# Interface substitutions in an antibody Fv designed against arsenate reductase

The starting design was an antibody Fv modelled against a surface of loops and helices on arsenate reductase from Mortierellaceae. All structures and effects on binding were computed rather than measured.

Target sequence: MKPPMITIYHNPRSAVSREALRLLKQASTHQVFRVDLVQNITESPTAAQVTAICGYLGKGVPERGARMLLVPEARMAHTVAQAIEAIQADPTFLKKPLLVNWVQSRAVIADPPYIVKDFVKGVGLKAGNQ

Starting design: VH: EVKLEESGGGLVQPGGSLKLSCAASGFTFPPITMSWVRQTPDKRLELVAATDVIFDTTYYPDSVKGRFTISRDRAKNTLYLQMSSLKSEDTAMYYCTRDVRRGYELTTYWGQGTLVTVSA VL: DIVMTQSQKFMSTSVGDRVTVTCKASQNVEESLAWYQQKPGQSPKGLIYSATKRESGVPDRFIGSGSGTDFTLTISNVQSGDLAEYFCQQFYTDNVTFGAGTKLELK

Structure prediction before any mutation:
């Protein structure tokens, strides 16, 4: 069985994103989970993944999630379909750092970076005795 | 090197019409948002029209909705504001704006403005 | 409409000082806040977007802070060229709205 995986959409040019990645990797040394690092500026979630993330971020209110997922400059985007269209036109519209646990159907914008600590609570700890 | 240049302002009577233009030159990256913002004599800034380049949608505040129309000519790289049923409270300096992204960075450009005076 | 309040219309300062301009939103605008500088006889110029991010070419002595409803623009080591009017703007809604401005003047 594979360990649980947390995906991070990372901006290497952002101090906030670098600290979030550091905290995530630090947690992965104490807890048994893998880090899926996405840092290529042109790489973005698929339309289906954007739809899922909007649901996760919005906690069942996808349009709230769409707003949370986009950089504030994309202010005229109000729907999941518009979020997909924006990210497809320019992957840098994706707000980073974004953490996703696909299995648990959870997502968060890790700004401030301390949010990473709350996000990883209990992930992989069932192995226990590291 | 980059420039936004408004034109078409002038003196007009209440109920009249005017069409403003904003010519863009020197830009190497496309905008994400373009707008018209006016500055009234008391120095207050207010949005009068905006358009989104990706979704090709528009927004108008209630104060101008139905009287003002934003449009653009992509070939001429020019933004327009058609104003009709003008009122004295429409007297202002009208600026065009352009939000441009380059990677993760945003720059908002403003033109020099064109003066519209609505006076009996 | 979201009302943006800049409680001080004028602020006096001296070259080399540190000055803080405040802006309050009537409701939560998250980080969707920008700052503009306008010198006499000129059009506005972008300084800060998304509450804290400087536009390219803006000196690092301009620092934007805040989120939600309370925002500040801090100018450290004030230069004579910084004597201007400063406007905040929320862009949380499609109907972007501006503060009334704060004019920074030399003592």
């Amino acid at each position: 069985m594979k360990p649980p995986m947390i995906t991070i959409y990372h901006n290497p040019r952002s101090a906030v994103s670098r600290e979030a990645l550091r905290l995530l990797k630090q947690a992965s040394t104490h807890q048994v989970f893998r880090v899926d690092l996405v840092q290529n500026i042109t790489e973005s979630p698929t339309a289906a993944q954007v739809t899922a993330i909007c649901g996760y971020l919005g906690k069942g209110v996808p349009e709230r999630g769409a707003r949370m997922l986009l950089v504030p400059e994309a202010r005229m985007a109000h729907t999941v379909a518009q979020a997909i269209e924006a990210i497809q036109a320019d992957p840098t519209f994706l707000k980073k750092p974004l953490l996703v646990n696909w299995v648990q159907s959870r997502a968060v914008i890790a700004d401030p970076p301390y949010i990473v600590k709350d996000f990883v609570k209990g992930v992989g700890l069932k192995a226990g005795n590291q | 090197e980059v420039k936004l240049e408004e034109s078409g302002g002038g003196l007009v009577q209440p109920g009249g019409s005017l069409k403003l233009s904003c010519a863009a030159s020197g830009f190497t990256f496309p905008p994400i948002t373009m707008s018209w913002v006016r500055q009234t004599p008391d120095k207050r800034l207010e949005l009068v029209a905006a358009t989104d380049v990706i979704f090709d949608t528009t927004y108008y505040p209630d104060s101008v909705k139905g009287r003002f129309t934003i449009s653009r000519d992509r070939a001429k790289n020019t933004l327009y504001l058609q104003m009709s049923s003008l009122k004295s409270e429409d007297t202002a300096m009208y600026y065009c704006t352009r939000d441009v992204r380059r990677g993760y960075e945003l720059t908002t450009y403003w033109g020099q403005g064109t003066l519209v005076t609505v006076s009996a | 409409d979201i009302v943006m309040t800049q409680s001080q219309k004028f602020m006096s300062t001296s070259v080399g000082d540190r000055v803080t301009v405040t802006c309050k939103a009537s409701q939560n605008v998250e980080e969707s806040l920008a700052w503009y500088q306008q010198k006499p006889g000129q059009s506005p110029k972008g300084l800060i977007y998304s509450a804290t991010k400087r536009e390219s070419g803006v000196p690092d002595r301009f620092i934007g802070s805040g989120s939600g409803t309370d925002f500040t623009l801090t100018i450290s080591n004030v230069q004579s060229g910084d004597l201007a009017e400063y406007f905040c703007q929320q862009f949380y809604t499609d109907n972007v709205t501006f503060g009334a401005g704060t004019k920074l003047e030399l003592k």

Numbering is sequential along each chain; binder residues are marked VH or VL, and unmarked residues belong to the target.

The third VH loop reached Glu73 and Thr92 through VH Arg101, Lys96 through VH Tyr104, and Arg13 through VH Glu105. VH Ile54 and VH Phe55 lay against the helix bearing Glu85 and Ala86, while VL Phe91 rested on Pro72 and Arg75. Each variant was compared with the reference, the best design up to that point.

## 1. VH Thr57Val and VH Tyr104Trp

Predicted affinity worsened with these substitutions. VH Trp104 kept the tyrosine's packing and reached Arg13, but lost the hydrogen bond to Lys96, and the neighbouring VH Glu105 salt bridge disappeared. VH position 57 only grazed Met76 in either form, making the bulkier ring the likelier cause.

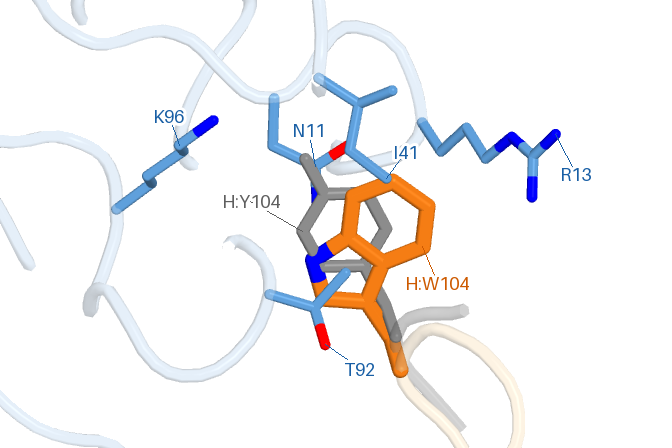
VH Tyr104Trp near Arg13 and Lys96, with the old side chain gray, the new one orange and target residues blue. Each close-up shows one of several predicted models, with close polar atoms joined by dashes; a bond that most other predictions lack is treated as absent in the text.

## 2. VH Asp52Lys and VL Tyr92Trp

Following these substitutions, the target was predicted to be bound about as well as by the reference. VH position 52 still lay against Met76 despite the charge reversal. VL Trp92 added a backbone hydrogen bond with Arg67 and packing on Arg75, perhaps offsetting losses that included the Arg13 salt bridge.

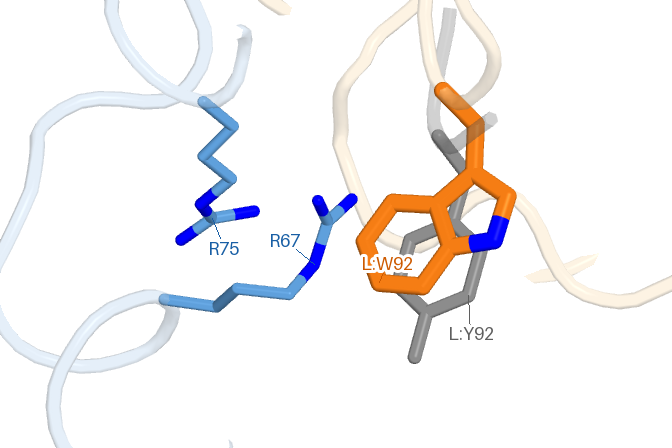
VL Tyr92Trp beside Arg67 and Arg75.

## 3. VH Gly103Ser and VL Ser50Gly

This pair gave a far looser predicted binder, with no reliable pose. Previously, the VH Gly103 backbone had hydrogen-bonded to Thr92, and VL Ser50 to Glu73. Serine may have distorted a turn suited to glycine, while the VL substitution removed a bonding hydroxyl.

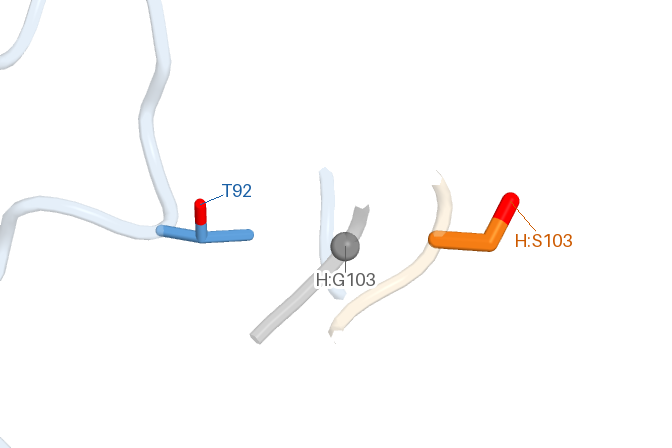
VH Gly103Ser near Thr92, laid onto the reference pose.

## 4. VH Tyr104Asn and VL Phe91Val

Computed affinity fell sharply, and the Fv could not be placed with confidence. VH Tyr104 had covered Asn11, Ile41 and Thr92, and VL Phe91 had covered Pro72 and Arg75. The smaller replacements probably could not fill the space left by these rings.

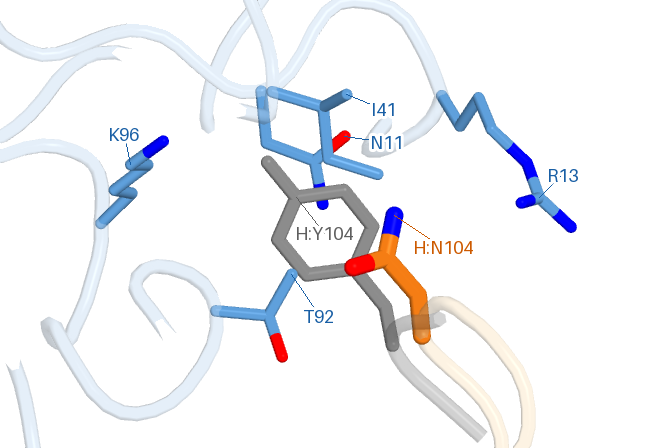
VH Tyr104Asn on the reference pose, with Asn11, Ile41, Thr92 and Lys96.

## 5. VH Phe55Asp and VL Glu31Tyr

After these changes, the target was expected to be bound far less well, and the pose was uncertain. Aspartate put a negative charge where VH Phe55 had met Met76, Ala86 and the acidic Glu85, a plausible mismatch. VL Tyr31 also lacked the charge that had paired with Lys95.

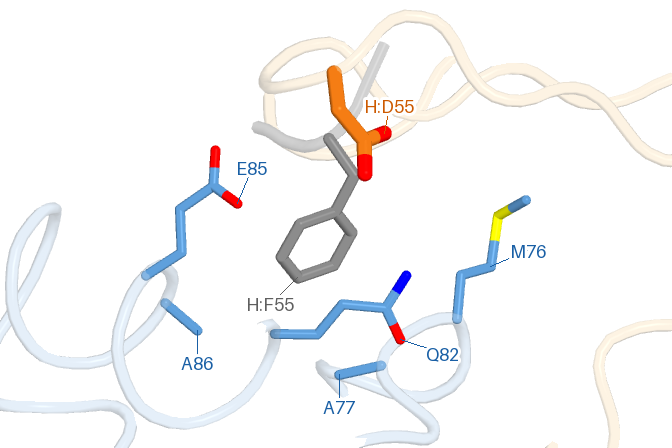
VH Phe55Asp on the reference pose, with Met76, Glu85 and Ala86.

## 6. VH Arg101Met and VL Val96Asp

The resulting Fv was modelled as a much looser binder, without a dependable orientation. Methionine could not reproduce the arginine's salt bridge to Glu73 or its hydrogen bonds to Thr92. The loss of VL Val96, which had rested against Arg75, may also have contributed.

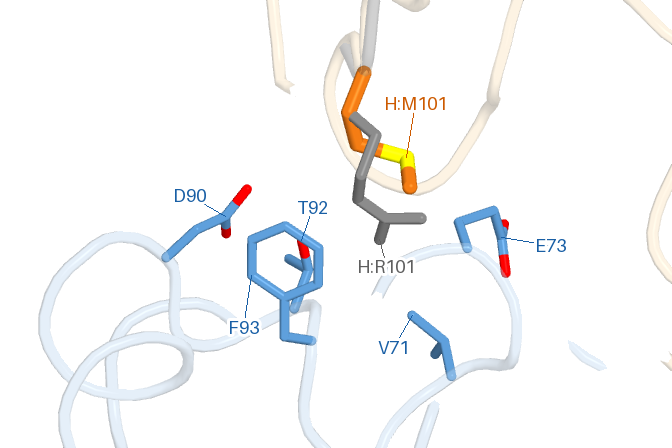
VH Arg101Met on the reference pose, with Glu73, Thr92 and Phe93.

## 7. VH Tyr59Val and VH Arg101Asn

Predicted affinity worsened greatly, and no trustworthy pose emerged. VH Tyr59 had only brushed Met76, which pointed to the arginine as the larger loss. Asparagine is polar, but presumably lacked the reach and charge to link Glu73 and Thr92.

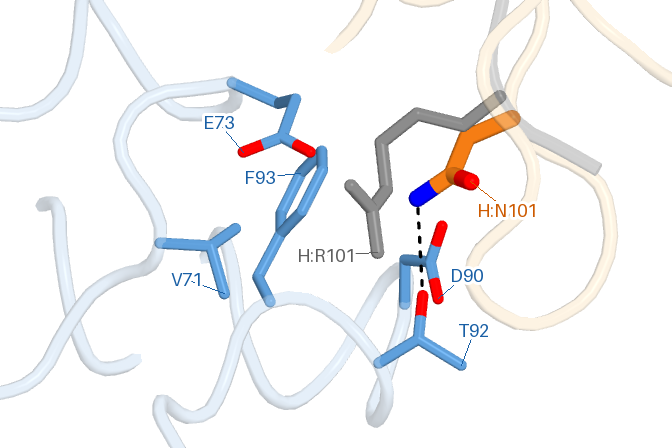
VH Arg101Asn near Glu73, Asp90 and Thr92.

## 8. VH Tyr104Phe and VL Tyr92Phe

With both hydroxyls removed, modelled binding roughly matched the reference. VH Phe104 stayed against Asn11, Ile41 and Thr92, and VL Phe92 against Arg67. The hydrogen bond to Lys96 thus appeared dispensable, provided a ring of the same size remained.

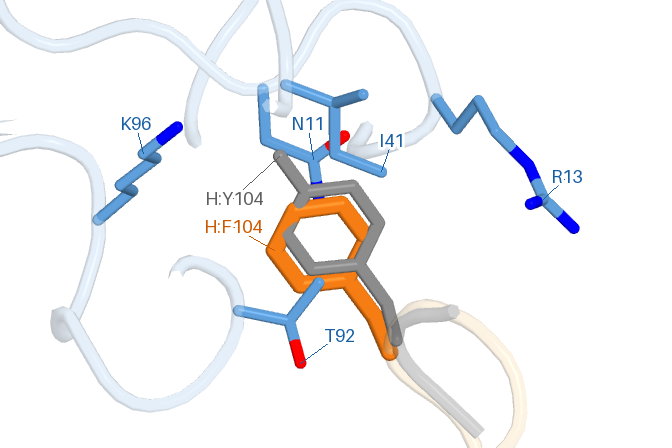
VH Tyr104Phe among Asn11, Ile41, Thr92 and Lys96.

## 9. VH Tyr59Gly and VH Glu105Tyr

This variant was a far weaker predicted binder, and its placement was unresolved. Tyrosine introduced bulk where VH Glu105 had paired with Arg13. Although VH Tyr59 had scarcely reached Met76, glycine there could have loosened the second VH loop.

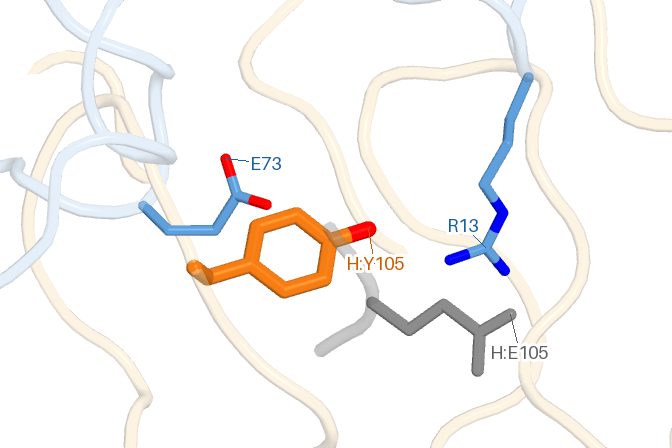
VH Glu105Tyr on the reference pose, with Arg13 and Glu73.

## 10. VL Phe91Tyr and VL Val96Gln

Computed affinity declined. VL Tyr91 retained packing on Pro72 and Arg75, while VL Gln96 replaced packing on Arg75 with a hydrogen bond. Arg75 also gained VH Asp99 and VL Tyr36 as partners but lost its backbone hydrogen bond with VL Asp94. The added polar contacts apparently did not repay this loss and reduced packing elsewhere.

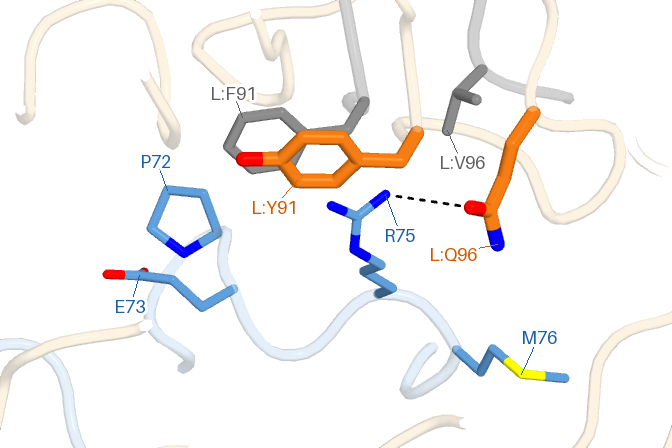
VL Phe91Tyr and VL Val96Gln with Pro72, Glu73, Arg75 and Met76.

## 11. VH Arg101Lys and VL Phe91Tyr

Following these substitutions, the target was predicted to be bound better, and both were carried forward into a new reference. VH Lys101 kept contact with Thr92 and Phe93 but formed its salt bridge with Asp90 instead of Glu73. Glu73 accepted a hydrogen bond from VL Tyr91 and lost that from VL Ser50. The changes may have been complementary, giving each acidic residue a partner, but neither was tested alone.

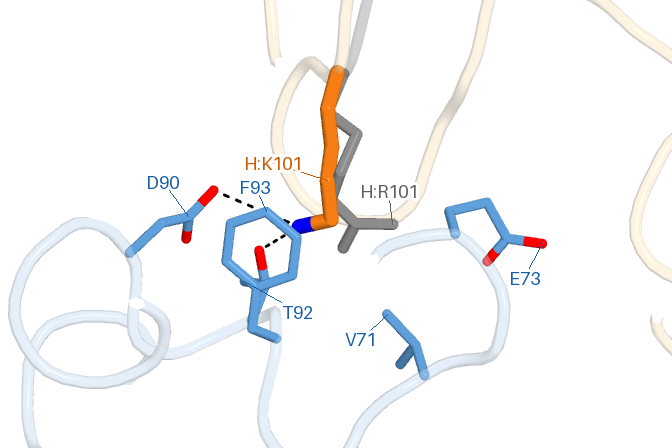
VH Arg101Lys among Glu73, Asp90, Thr92 and Phe93.

## 12. VH Asp52Ala and VH Leu106Tyr

This pair yielded a tighter predicted binder, which became the reference. VH Ala52 still met Met76, and VH Tyr106 still met Glu73. VH Tyr59 and VL Asp94 now also closed against Met76, and VL Tyr91 added packing on Glu73, although contact with Glu85 was lost. Removing a carboxylate beside methionine plausibly helped, as the added ring may have.

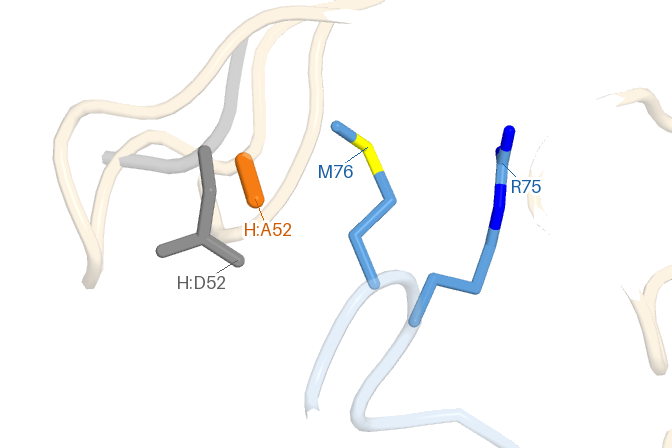
VH Asp52Ala beside Arg75 and Met76.

## 13. VH Tyr59Phe and VH Glu105Met

Predicted affinity was roughly maintained, and the reference stood. VH Phe59 preserved packing on Met76, whereas VH Met105 gave up the Arg13 salt bridge and found no stable partner. That bridge seemed inessential here, although regained packing on Glu85 and His78 may have compensated.

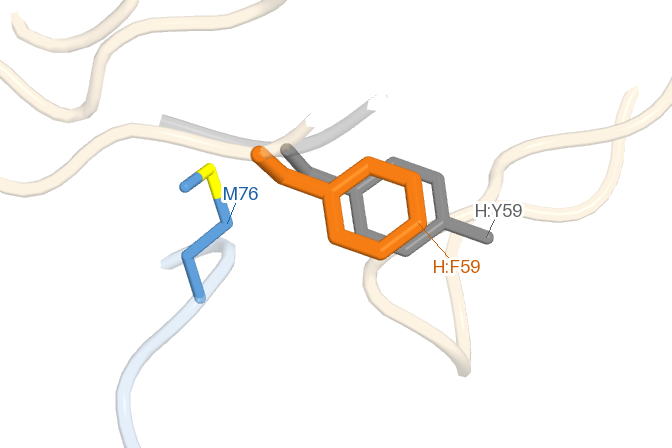
VH Tyr59Phe beside Met76.

## 14. VH Thr33Val and VH Tyr59Trp

With these substitutions, the target was expected to be bound about equally well, and neither was kept. VH Val33 packed against Arg75, which threonine had only skimmed, while VH Trp59 largely lost the tyrosine's contact with Met76. The effects may have cancelled.

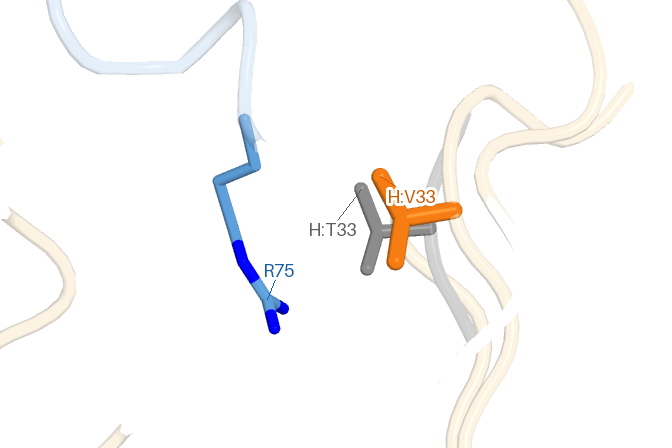
VH Thr33Val beside Arg75.

## 15. VH Thr58Val and VL Ser50Asn

The variant was modelled as about as tight a binder as the reference, which was retained. VH position 58 remained marginal to Met76. Unlike the serine, VL Asn50 packed against Pro72 and hydrogen-bonded to Glu73. However, VL Tyr91 lost its bond to Glu73 and VH Lys101 switched from Asp90 to Glu73, suggesting an exchange of partners without net gain.

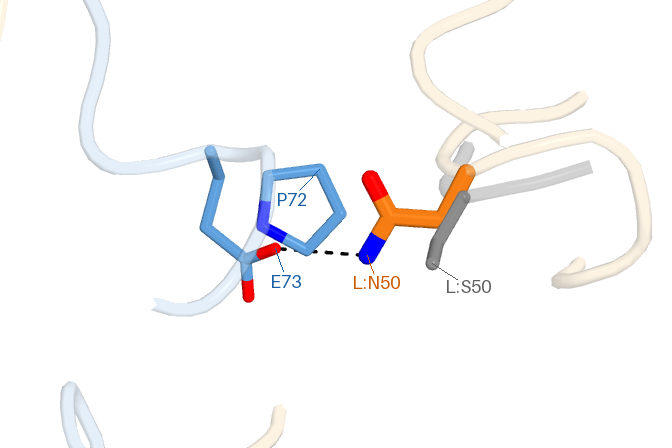
VL Ser50Asn near Pro72 and Glu73.

## 16. VH Glu105Leu and VL Tyr91Phe

Computed affinity dropped steeply. VH Leu105 lost the Arg13 salt bridge, while VL Phe91 lost the Glu73 hydrogen bond and most of its packing. Because variant 13 had tolerated losing that bridge, the missing hydroxyl was the likelier cause. Phenylalanine had served in the starting design, but Glu73 then had VH Arg101 and VL Ser50 as partners.

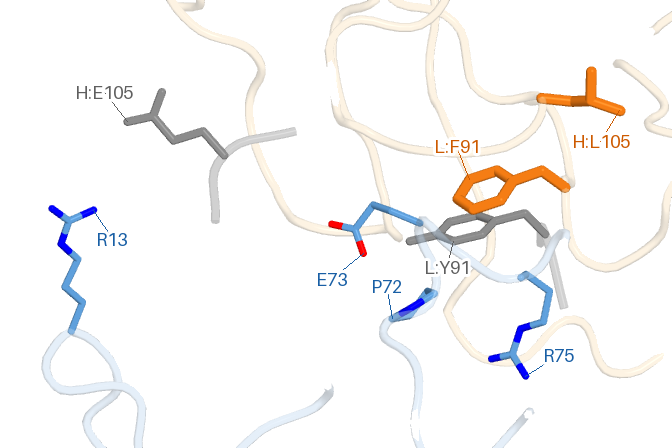
VL Tyr91Phe and VH Glu105Leu with Arg13, Pro72, Glu73 and Arg75.

## 17. VH Ala50Gly and VH Tyr104Asn

After these changes, predicted binding was far poorer, with no credible pose. VH Ala50 had hardly contacted Arg75 and Met76, whereas VH Tyr104 had lain against Asn11, Ile41, Thr92 and Lys96. Together with variant 4, this implicated loss of the ring.

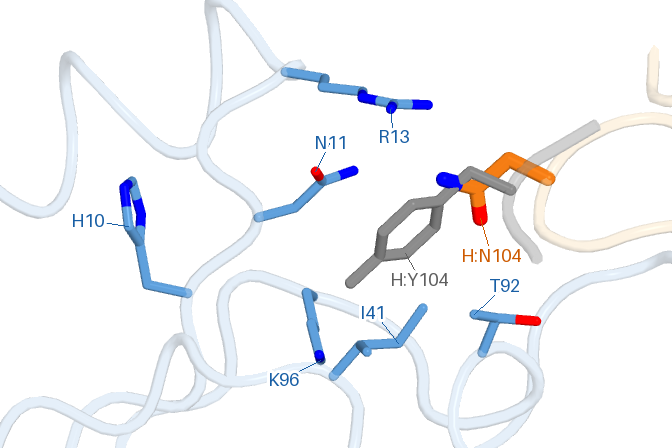
VH Tyr104Asn near Asn11, Ile41, Thr92 and Lys96.

## The final design and the target's preferences

Variant 12 was the best overall, with a confidently modelled interface and far better predicted binding than the starting design. It carried VH Asp52Ala, VH Arg101Lys, VH Leu106Tyr and VL Phe91Tyr.

Final sequence: VH: EVKLEESGGGLVQPGGSLKLSCAASGFTFPPITMSWVRQTPDKRLELVAATAVIFDTTYYPDSVKGRFTISRDRAKNTLYLQMSSLKSEDTAMYYCTRDVKRGYEYTTYWGQGTLVTVSA VL: DIVMTQSQKFMSTSVGDRVTVTCKASQNVEESLAWYQQKPGQSPKGLIYSATKRESGVPDRFIGSGSGTDFTLTISNVQSGDLAEYFCQQYYTDNVTFGAGTKLELK

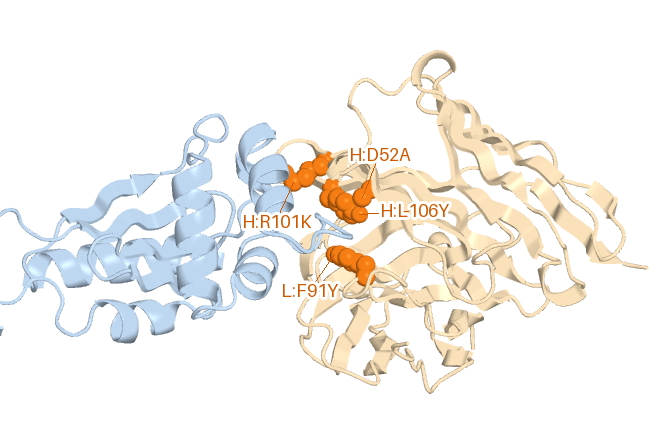
The final complex, with the target pale blue, the binder pale orange and the substituted side chains as orange spheres.

Because substitutions came in pairs, preferences at single positions remained inferences. The predictions favored a long, positively charged side chain at VH 101, reaching Thr92 and either Asp90 or Glu73, and tyrosine or phenylalanine at VH 104. They also favored a hydrogen-bond donor for Glu73, supplied by VL Tyr91 alongside VH Lys101, with VH Tyr106 packing nearby. Around Met76, the preferred surface was largely nonpolar, comprising VH Ala52, VH Phe55 and a ring at VH 59.

The predictions disfavored variants with an uncharged residue at VH 101, asparagine or tryptophan at VH 104, serine at VH 103, aspartate at VH 55, or a polar replacement for VL Val96.